User: The target is allophanate hydrolase 2 subunit 1 from Mycetocola reblochoni.

Target sequence: MTTHPAEQLVMSGYGDSALLVSRRHPDPARRWALMQAVAASLRAQRVPGVEAVVATFEDLLVEYDPLVCDGDELRRRIALSAPAEEPPLASGRTVRLPMVYGGDNGPDLDDVAAELGITADQLIDRHSSTDWTVAFTGAPAGAPLHTGEPLGATPIRRRSSPRVRIPAGTVALSGTQGTIYTVEAPGGWRLIGRTPVRIIRQGSDDFVSIRPGDTLRFSPLSEAEFAAFTPVDVAELIS

Starting binder sequence: MDLEELKEEFIEELEELVPDGDEEALDEFFEIAESMEIFVAYVKKNFPNMSEEKKKRELRKYFRIYIFLFRLYIEKNR

A model of the two together, with the target as the first chain:
């Protein structure tokens, strides 16, 4: 028997000025999708006093000014923001990203493959064959945090010693999650390759083109193809 | 308030979440704080025509994501 999505919401106070919202459901994709739908509906209501609506992998944070917005009323609005039917699990858009794997551009590829009990070629094939769903765009600058089917039996571990300067375009894995570095930044995620595509749109006020629910599909490049690639903005690769 | 002051407020909030004696959480805090520094520098350099209010709005959005993820990390590792 399917219950109404609103009946599966769990809300708890987080300090005096925020609510943490989640969904009691075994499927993480359905937890994610409901949080996105609630977030979108809540943002559209433009509730006075609501200062931030942040949805991530499986949770939603709603920050508010308690001098303007009543927390009990906000809880009621959040519950009413849940759709009657299951929200979609994807946006319907696909971003096809060329990337080079391994070498200087993906120094952790071999170690990750070994941890998963597969060859580097198998890891490349599995990674490039996976539909990666963008869960949200995060820091430092709109990085598309994504999830997909596990690449092997065990979660991918972070490095014990983070790297200081990871180039923009670097594709990285941790656990069952991936990201793409949009700017040069430090990090401890395992680096498997690099895309020559610019993920942040240069010269635009609306500089983040990838959205939650977009599907990423990676296409292998040779080192020579990567070196010769004419940079483009990711917006041109969304279909 | 300018972009540096905004960033410092978020870094202070992040630091307050670090449990005493948790070296792994402390390392994570420093990594996030450096990413915030990098993003502010990037926004200043690459979007000179974006209004200051738009810059602040974008920074608040992404920094709150960092704070939220760090809080979840701390709660899961308690």
């Amino acid at each position: 028997m399917t219950t109404h999505p609103a009946e599966q919401l769990v809300m708890s106070g987080y300090g005096d000025s925020a609510l943490l919202v989640s969904r009691r459901h075994p499927d993480p994709a359905r937890r994610w999708a409901l949080m996105q739908a609630v977030a979108a509906s809540l943002r559209a209501q433009r509730v006075p006093g609501v200062e931030a609506v942040v949805a991530t992998f499986e949770d939603l944070l709603v920050e508010y000014d308690p001098l303007v917005c009543d927390g009990d009323e906000l809880r009621r609005r959040i519950a009413l923001s849940a759709p009657a039917e299951e929200p979609p699990l994807a946006s319907g858009r696909t971003v096809r990203l060329p990337m080079v794997y391994g070498g200087d551009n993906g120094p952790d590829l071999d170690d990750v493959a070994a941890e998963l009990g597969i060859t580097a070629d198998q890891l490349i094939d599995r990674h490039s064959s996976t539909d990666w769903t963008v869960a949200f765009t995060g820091a430092p600058a709109g990085a598309p945090l994504h999830t997909g089917e596990p690449l092997g039996a065990t979660p991918i571990r972070r490095r014990s010693s983070p790297r200081v300067r990871i180039p923009a375009g670097t594709v990285a894995l941790s656990g069952t999650q991936g990201t793409i570095y949009t700017v040069e930044a430090p990090g401890g995620w395992r680096l498997i390759g690099r895309t020559p595509v610019r993920i942040i749109r240069q010269g635009s006020d609306d500089f983040v083109s990838i959205r939650p629910g977009d599907t990423l599909r990676f296409s292998p490049l040779s080192e020579a193809e990567f070196a010769a690639f004419t940079p483009v903005d990711v917006a041109e690769l969304i279909s | 308030m300018d972009l540096e002051e905004l960033k410092e407020e978020f870094i202070e909030e992040l630091e307050e979440l670090v449990p005493d004696g948790d070296e792994e959480a402390l390392d994570e805090f420093f990594e996030i704080a450096e990413s915030m520094e990098i993003f502010v520098a990037y926004v200043k350099k690459n979007f000179p025509n974006m209004s200051e209010e738009k810059k602040k709005r974008e920074l608040r959005k992404y920094f709150r994501i960092y704070i939220f993820l760090f809080r979840l990390y701390i709660e899961k590792n308690r």

Reply: All structures and outcomes here are computed predictions, with no binding measured.

User: Glu28, on the binder's second helix, forms a salt bridge with the target's Arg158. Does Glu28Asp improve affinity?

Reply: No, predicted affinity is steady. Aspartate keeps the salt bridge, so a shorter acid seems to serve equally well. The starting binder remains the current lead.

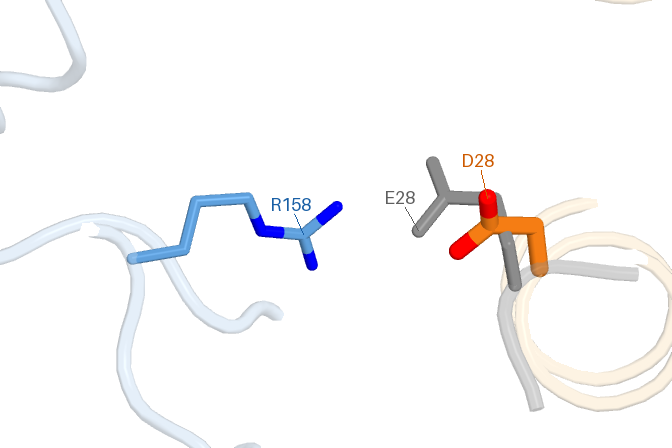
Glu28Asp beside Arg158, with the old side chain gray, the new one orange and target residues blue. Throughout, dashed lines are the polar contacts of just the one model drawn; the text follows the consensus of the predictions, so the two can differ.

User: Tyr62, on the third helix, lies against the target's Gly138, Ala139 and Gly142. If we make Tyr62Arg, do we lose affinity?

Reply: Yes, predicted affinity falls. Arginine keeps only the Gly142 contact. A flat ring probably covers this glycine-rich loop better than a flexible, charged chain.

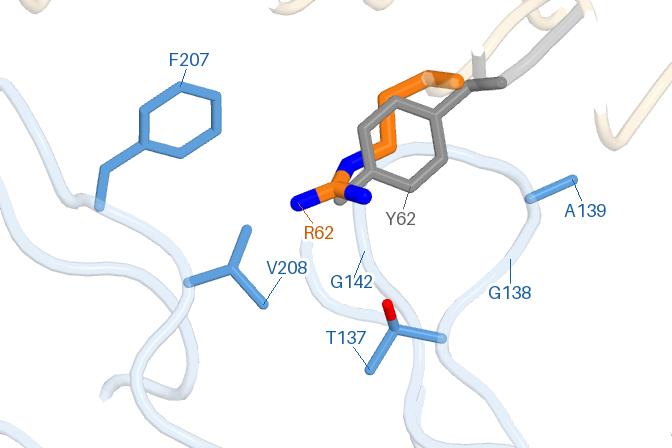
Tyr62Arg with the target's Gly138, Ala139 and Gly142.

User: Tyr42, on the second helix, touches the target's Val183 and Ile200. How does Tyr42Phe change affinity?

Reply: It probably leaves it unchanged. Phenylalanine meets the same hydrophobic residues, suggesting that the ring matters more than the hydroxyl here. The change is not kept.

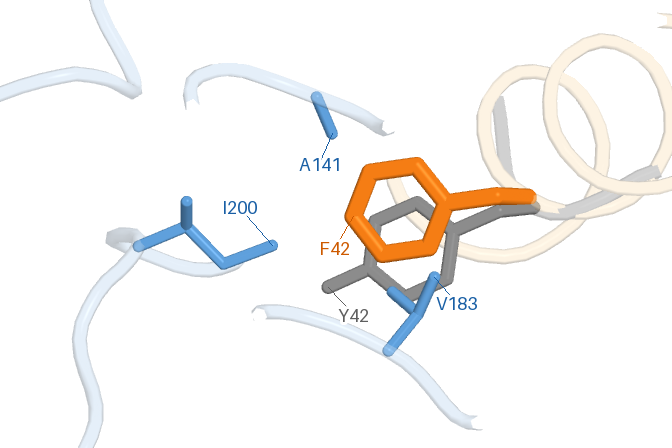
Tyr42Phe with the target's Val183 and Ile200.

User: The binder's loop residue Phe47 touches the target's Phe207, while third-helix Lys54 grazes target Asp205 and Tyr66 meets target Ala139. Is binding worse after Phe47Gln + Lys54Glu + Tyr66Lys?

Reply: Yes, it is predicted to be worse. Gln47 still touches Phe207 and hydrogen-bonds to the target's Arg201 backbone, and Lys66 still meets Ala139, but Glu54 puts a negative charge near Asp205. Repulsion or lost aromatic packing could be responsible, and the effects cannot be separated.

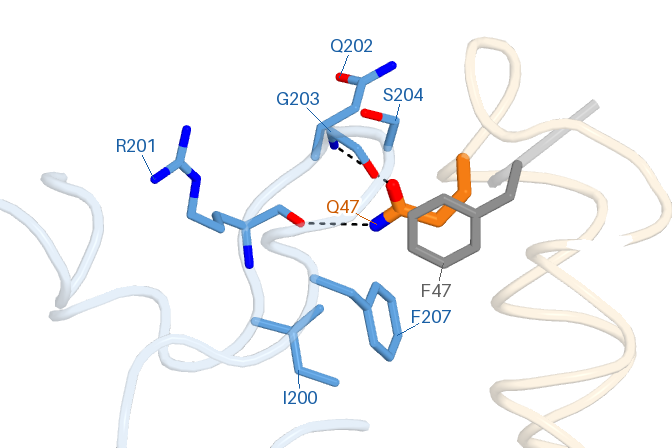
Phe47Gln with the target's Arg201 and Phe207.

User: Glu37, on the second helix, has no lasting target contact. Would Glu37Arg bind better or worse than the current lead?

Reply: Better, by prediction, so it becomes the current lead. Arg37 has no lasting contact either. Elsewhere, binder Ser35, Val43 and Asn46 pick up target Pro140, Phe207 and Gly203, respectively, while binder Glu31 and Tyr62 lose some contacts. The effect may be indirect, and the contacts do not establish its cause.

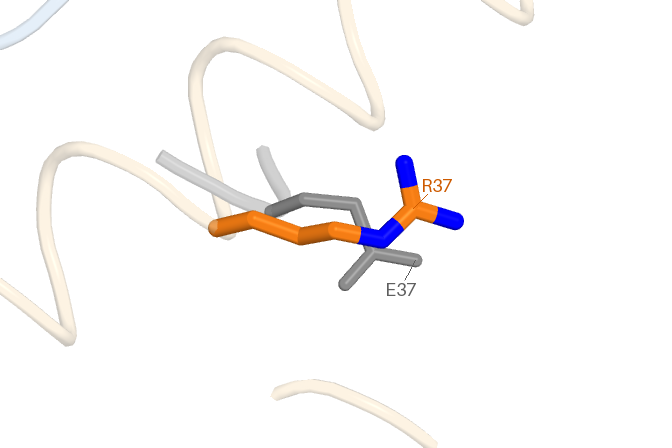
Glu37Arg, with no target residue close enough to draw.

User: Phe39, on the second helix, rests against the target's Ala141 and Phe207. Will Phe39Tyr let the binder engage more strongly?

Reply: No, much less strongly in the prediction. Tyrosine keeps both partners, but the binder's contacts from Ser35 to Pro140 and Asn46 to Gly203 disappear. This nonpolar spot may have no room for a hydroxyl.

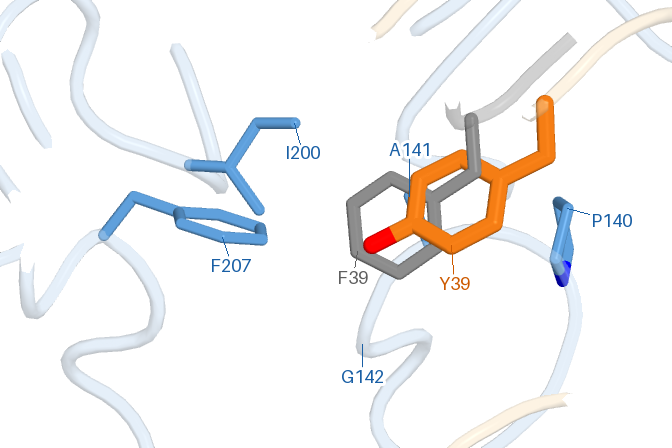
Phe39Tyr with the target's Ala141 and Phe207.

User: Glu31, on the same helix, forms a salt bridge with the target's Arg158. Does Glu31Ile improve affinity?

Reply: Yes, predicted affinity improves, and Ile31 joins Arg37 in the current lead. Isoleucine nestles against the target's Pro162, Pro186 and Gly187, and binder Tyr62 and Glu75 gain hydrogen bonds to target Thr137 and Tyr14. Covering the proline rings is probably worth more than the salt bridge.

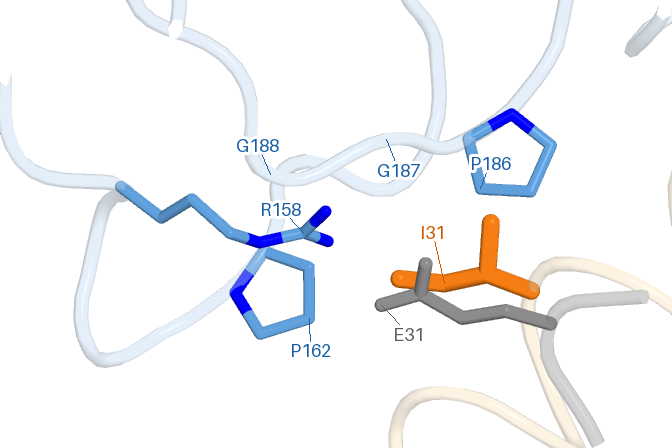
Glu31Ile with the target's Arg158, Pro162, Pro186 and Gly187.

User: Ser35, one helical turn along, touches the target's Pro140. If we make Ser35Ala, do we lose affinity?

Reply: Yes, predicted affinity falls sharply. Alanine only brushes Pro140, and binder Ile31, Ile38 and Tyr42 each lose a contact. Serine's hydroxyl may provide a close fit that helps seat the whole helix.

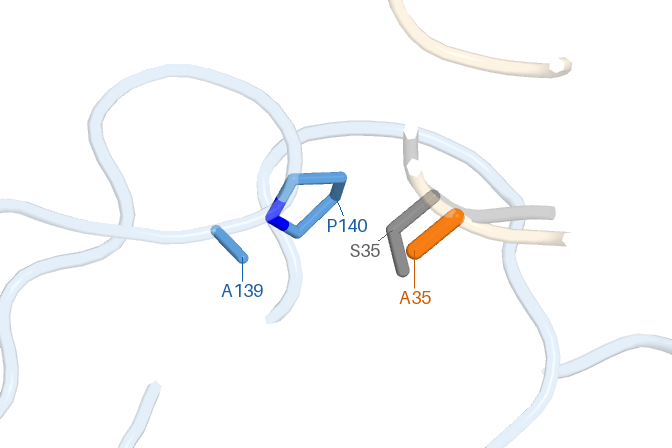
Ser35Ala with the target's Ala139 and Pro140.

User: Phe39 touches the target's Ala141 and Phe207. On the third helix, Tyr66 hydrogen-bonds to the target backbone at Gly138 and Pro140, and Leu72 grazes target Tyr14. How does Phe39Met + Tyr66Ser + Leu72Tyr change affinity?

Reply: It probably lowers it. Met39 keeps its partners and adds Pro140, Ser66 loses the hydrogen bonds, and Tyr72 gains one to the target's Asp59. Losing the ring at 39 may contribute, but no single change can be blamed.

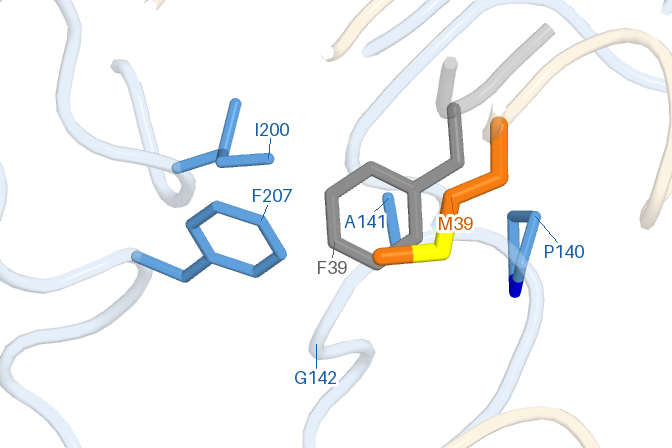
Phe39Met with the target's Pro140, Ala141 and Phe207.

User: In the current lead, Phe47 lies along the target loop from Arg201 to Ser204 and against Phe207. Is binding worse after Phe47Ile?

Reply: Yes, the model has it binding worse. Isoleucine keeps only Phe207, which binder Val43 and Leu59 stop touching. Hydrophobicity alone seems insufficient without the broad ring.

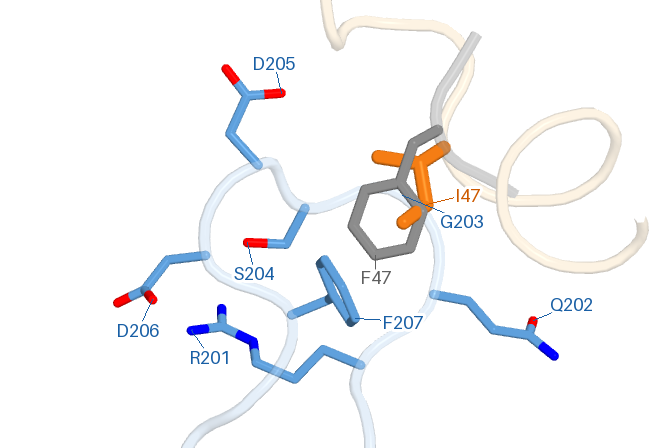
Phe47Ile with the target's Arg201 to Phe207 loop.

User: Tyr62 now hydrogen-bonds to the target's Thr137 and touches Gly138, Gly142 and Phe207. Would Tyr62Leu bind better or worse than the current lead?

Reply: Far worse, according to the prediction. Leucine touches only the target's Gly138 and Ala141, and has no hydroxyl for Thr137. As with arginine, the likely shortcoming is that it cannot span this surface as tyrosine does.

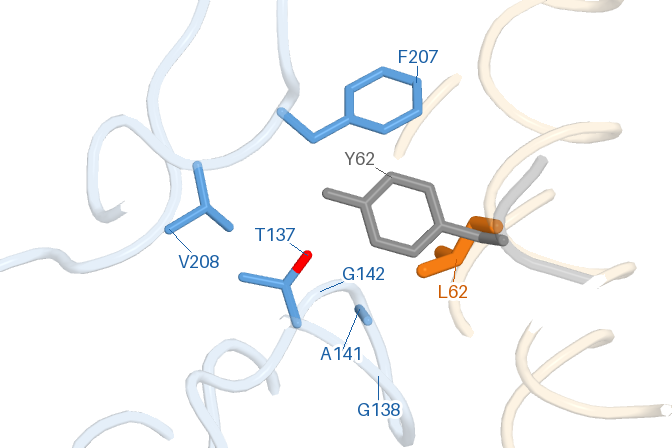
Tyr62Leu with the target's Thr137, Gly138, Ala141, Gly142 and Phe207.

User: Phe68, on the third helix, contacts the target's Leu20, Val54, Thr56, Asp59 and Leu61. Will Phe68Trp strengthen binding?

Reply: No, it is expected to bind about as strongly. Tryptophan keeps the hydrophobic partners and trades Thr56 and Asp59 for the target's Tyr14. The patch seems to accept either ring, and Phe68 stays.

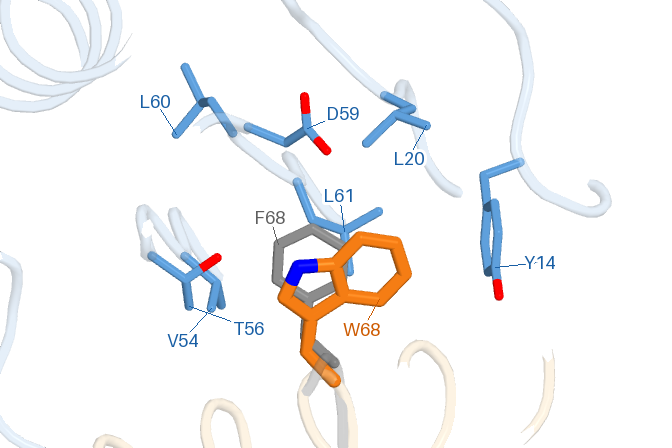
Phe68Trp with the target's Tyr14, Leu20, Val54 and Leu61.

User: Ile65, on that helix too, sits against the target's Val54 and Phe136. Does Ile65Phe improve affinity?

Reply: No, predicted affinity drops steeply. Phenylalanine adds the target's Thr56, but binder Tyr42 and Tyr62 lose their hydrogen bonds to target Arg201 and Thr137. The ring may be too bulky, shifting the binder out of position.

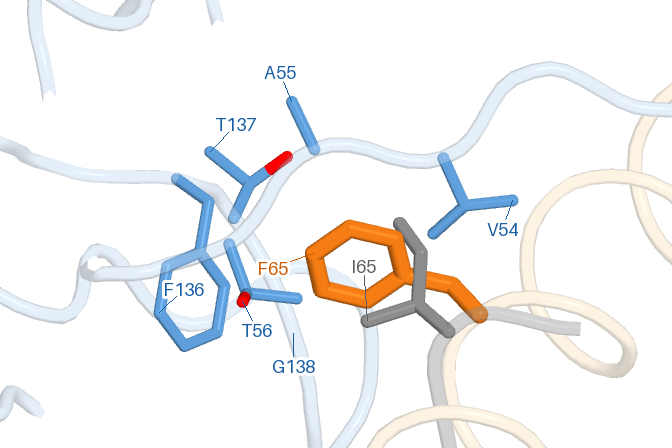
Ile65Phe with the target's Val54, Thr56 and Phe136.

User: Asp27, on the second helix, has no stable target contact, Ile65 meets the target's Val54 and Phe136, and Leu72 grazes its Tyr14. If we make Asp27Ile + Ile65Gln + Leu72Arg, do we lose affinity?

Reply: No, we gain it in the prediction, and all three changes enter the current lead. Ile27 reaches the target's Pro162, and Arg72 forms a salt bridge with its Asp59. Gln65, slimmer than phenylalanine, keeps isoleucine's partners and hydrogen-bonds to the target's Thr137 backbone. Each could help, but none is tested alone.

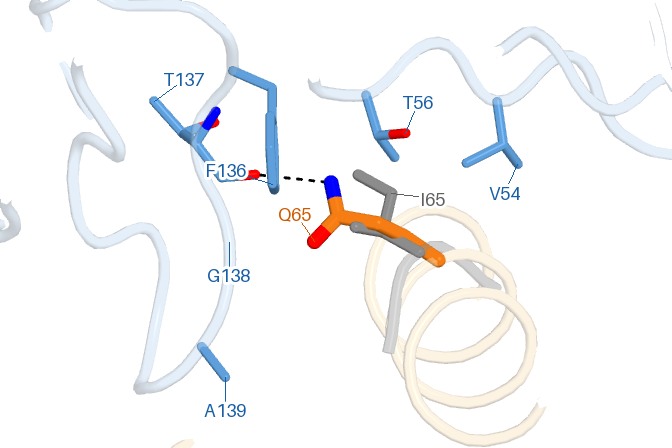
Ile65Gln with the target's Val54, Phe136 and Thr137.

User: Phe47 still covers the target's Arg201 to Ser204 and Phe207. How does Phe47His change affinity?

Reply: It probably lowers it. Histidine touches Phe207 and hydrogen-bonds to the Ser204 backbone but gives up the rest of that stretch. A smaller, polar ring apparently cannot replace phenylalanine's coverage.

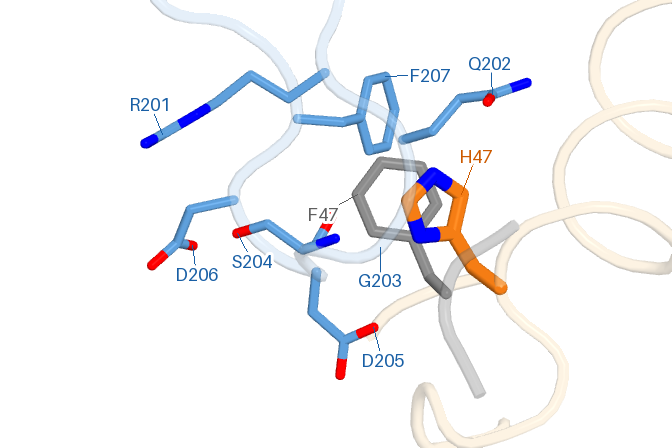
Phe47His with the target's Ser204 and Phe207.

User: Phe39 still spans the target's Ala141 and Phe207. Is binding worse after Phe39Leu?

Reply: Yes, it is predicted to be much worse. Leucine keeps Ala141 but misses Phe207, as binder Leu59 now does too. Given the tyrosine result, this site seems to need both phenylalanine's reach and its nonpolar tip.

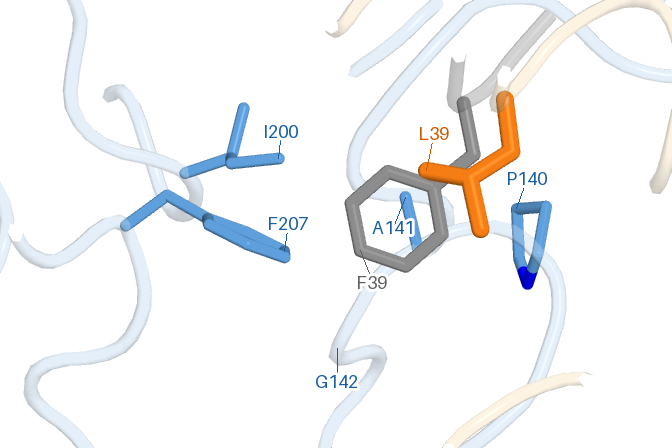
Phe39Leu with the target's Ala141 and Phe207.

User: Ile32, on the second helix, makes no consistent target contact, while Phe39 and Phe47 both touch the target's Phe207. Would Ile32Leu + Phe39Leu + Phe47His bind better or worse than the current lead?

Reply: Far worse, as modelled. Leu32 only skims the target's Ala139, Leu39 again misses Phe207, and His47 holds just Ser204 and Phe207. Both phenylalanine replacements are unfavorable alone, so they probably explain the loss, with no evident rescue from Leu32.

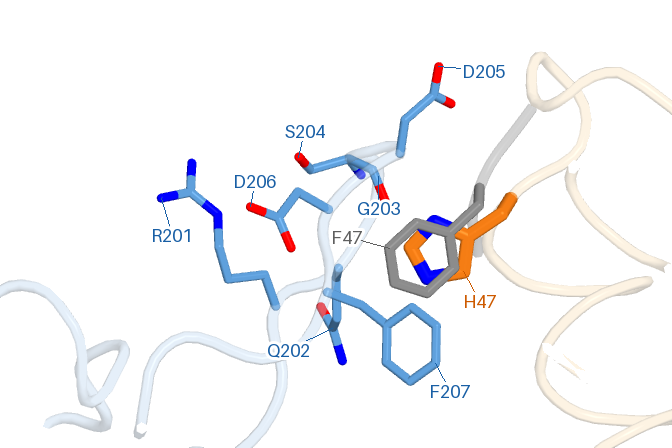
Phe47His, one of this design's changes, with the target's Ser204 and Phe207.

User: Tyr66 touches the target's Gly138 and Ala139 and hydrogen-bonds to its backbone at Gly138 and Ala141. Will Tyr66Asp let the binder engage more strongly?

Reply: No, about as strongly in the prediction, so Tyr66 stays. Aspartate loses those bonds and hardly reaches Ala139, while binder Gln65 gains target Thr56. Tyrosine's contacts appear dispensable, which hints that the earlier losses involving position 66 arise from the accompanying changes.

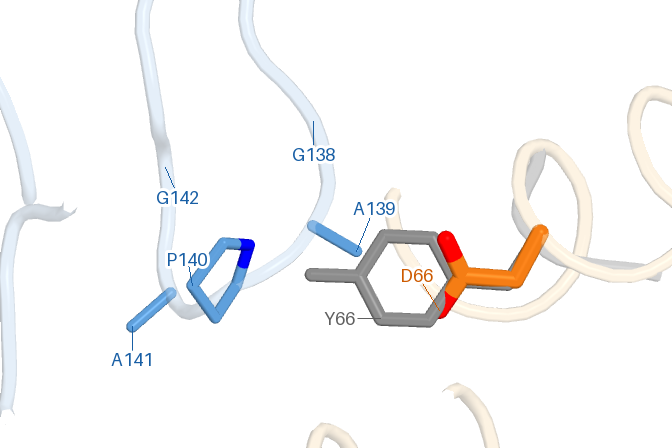
Tyr66Asp with the target's Gly138, Ala139 and Ala141.

User: Which design is best overall, and what does this target want from a binder?

Reply: The best carries Asp27Ile + Glu31Ile + Glu37Arg + Ile65Gln + Leu72Arg. It is predicted to bind far better than the starting binder, with a confidently modelled interface.

Final sequence: MDLEELKEEFIEELEELVPDGDEEALIEFFIIAESMRIFVAYVKKNFPNMSEEKKKRELRKYFRQYIFLFRRYIEKNR

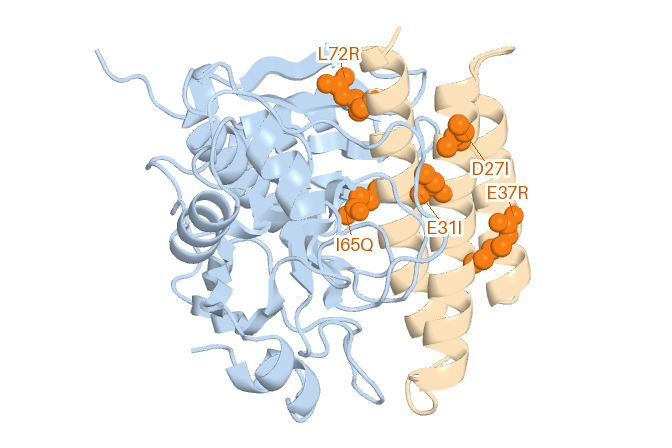
The final complex, with the target pale blue, the binder pale orange and side chains that differ from the start as orange spheres.

The predictions favor an aromatic cluster around the target's Phe207: phenylalanine at binder positions 39 and 47, and tyrosine at 62, which also reaches target Thr137. They favor serine at 35 against target Pro140, and isoleucine over glutamate at 31 against the target's prolines. Arginine at 37 helps for unclear reasons. Ile27, Gln65 and Arg72 are favored as a set, adding nonpolar contact, a backbone hydrogen bond and a salt bridge to target Asp59.

Other positions look more tolerant. Either acid at 28 pairs with target Arg158, tyrosine or phenylalanine at 42 covers target Val183 and Ile200, and phenylalanine or tryptophan at 68 suits the patch around target Leu20 and Leu61. Position 66 accepts aspartate.

The predictions argue against replacing the rings at 39, 47 or 62 with smaller or more flexible side chains, adding a hydroxyl at 39, removing the one at 35, or putting a bulky ring at 65.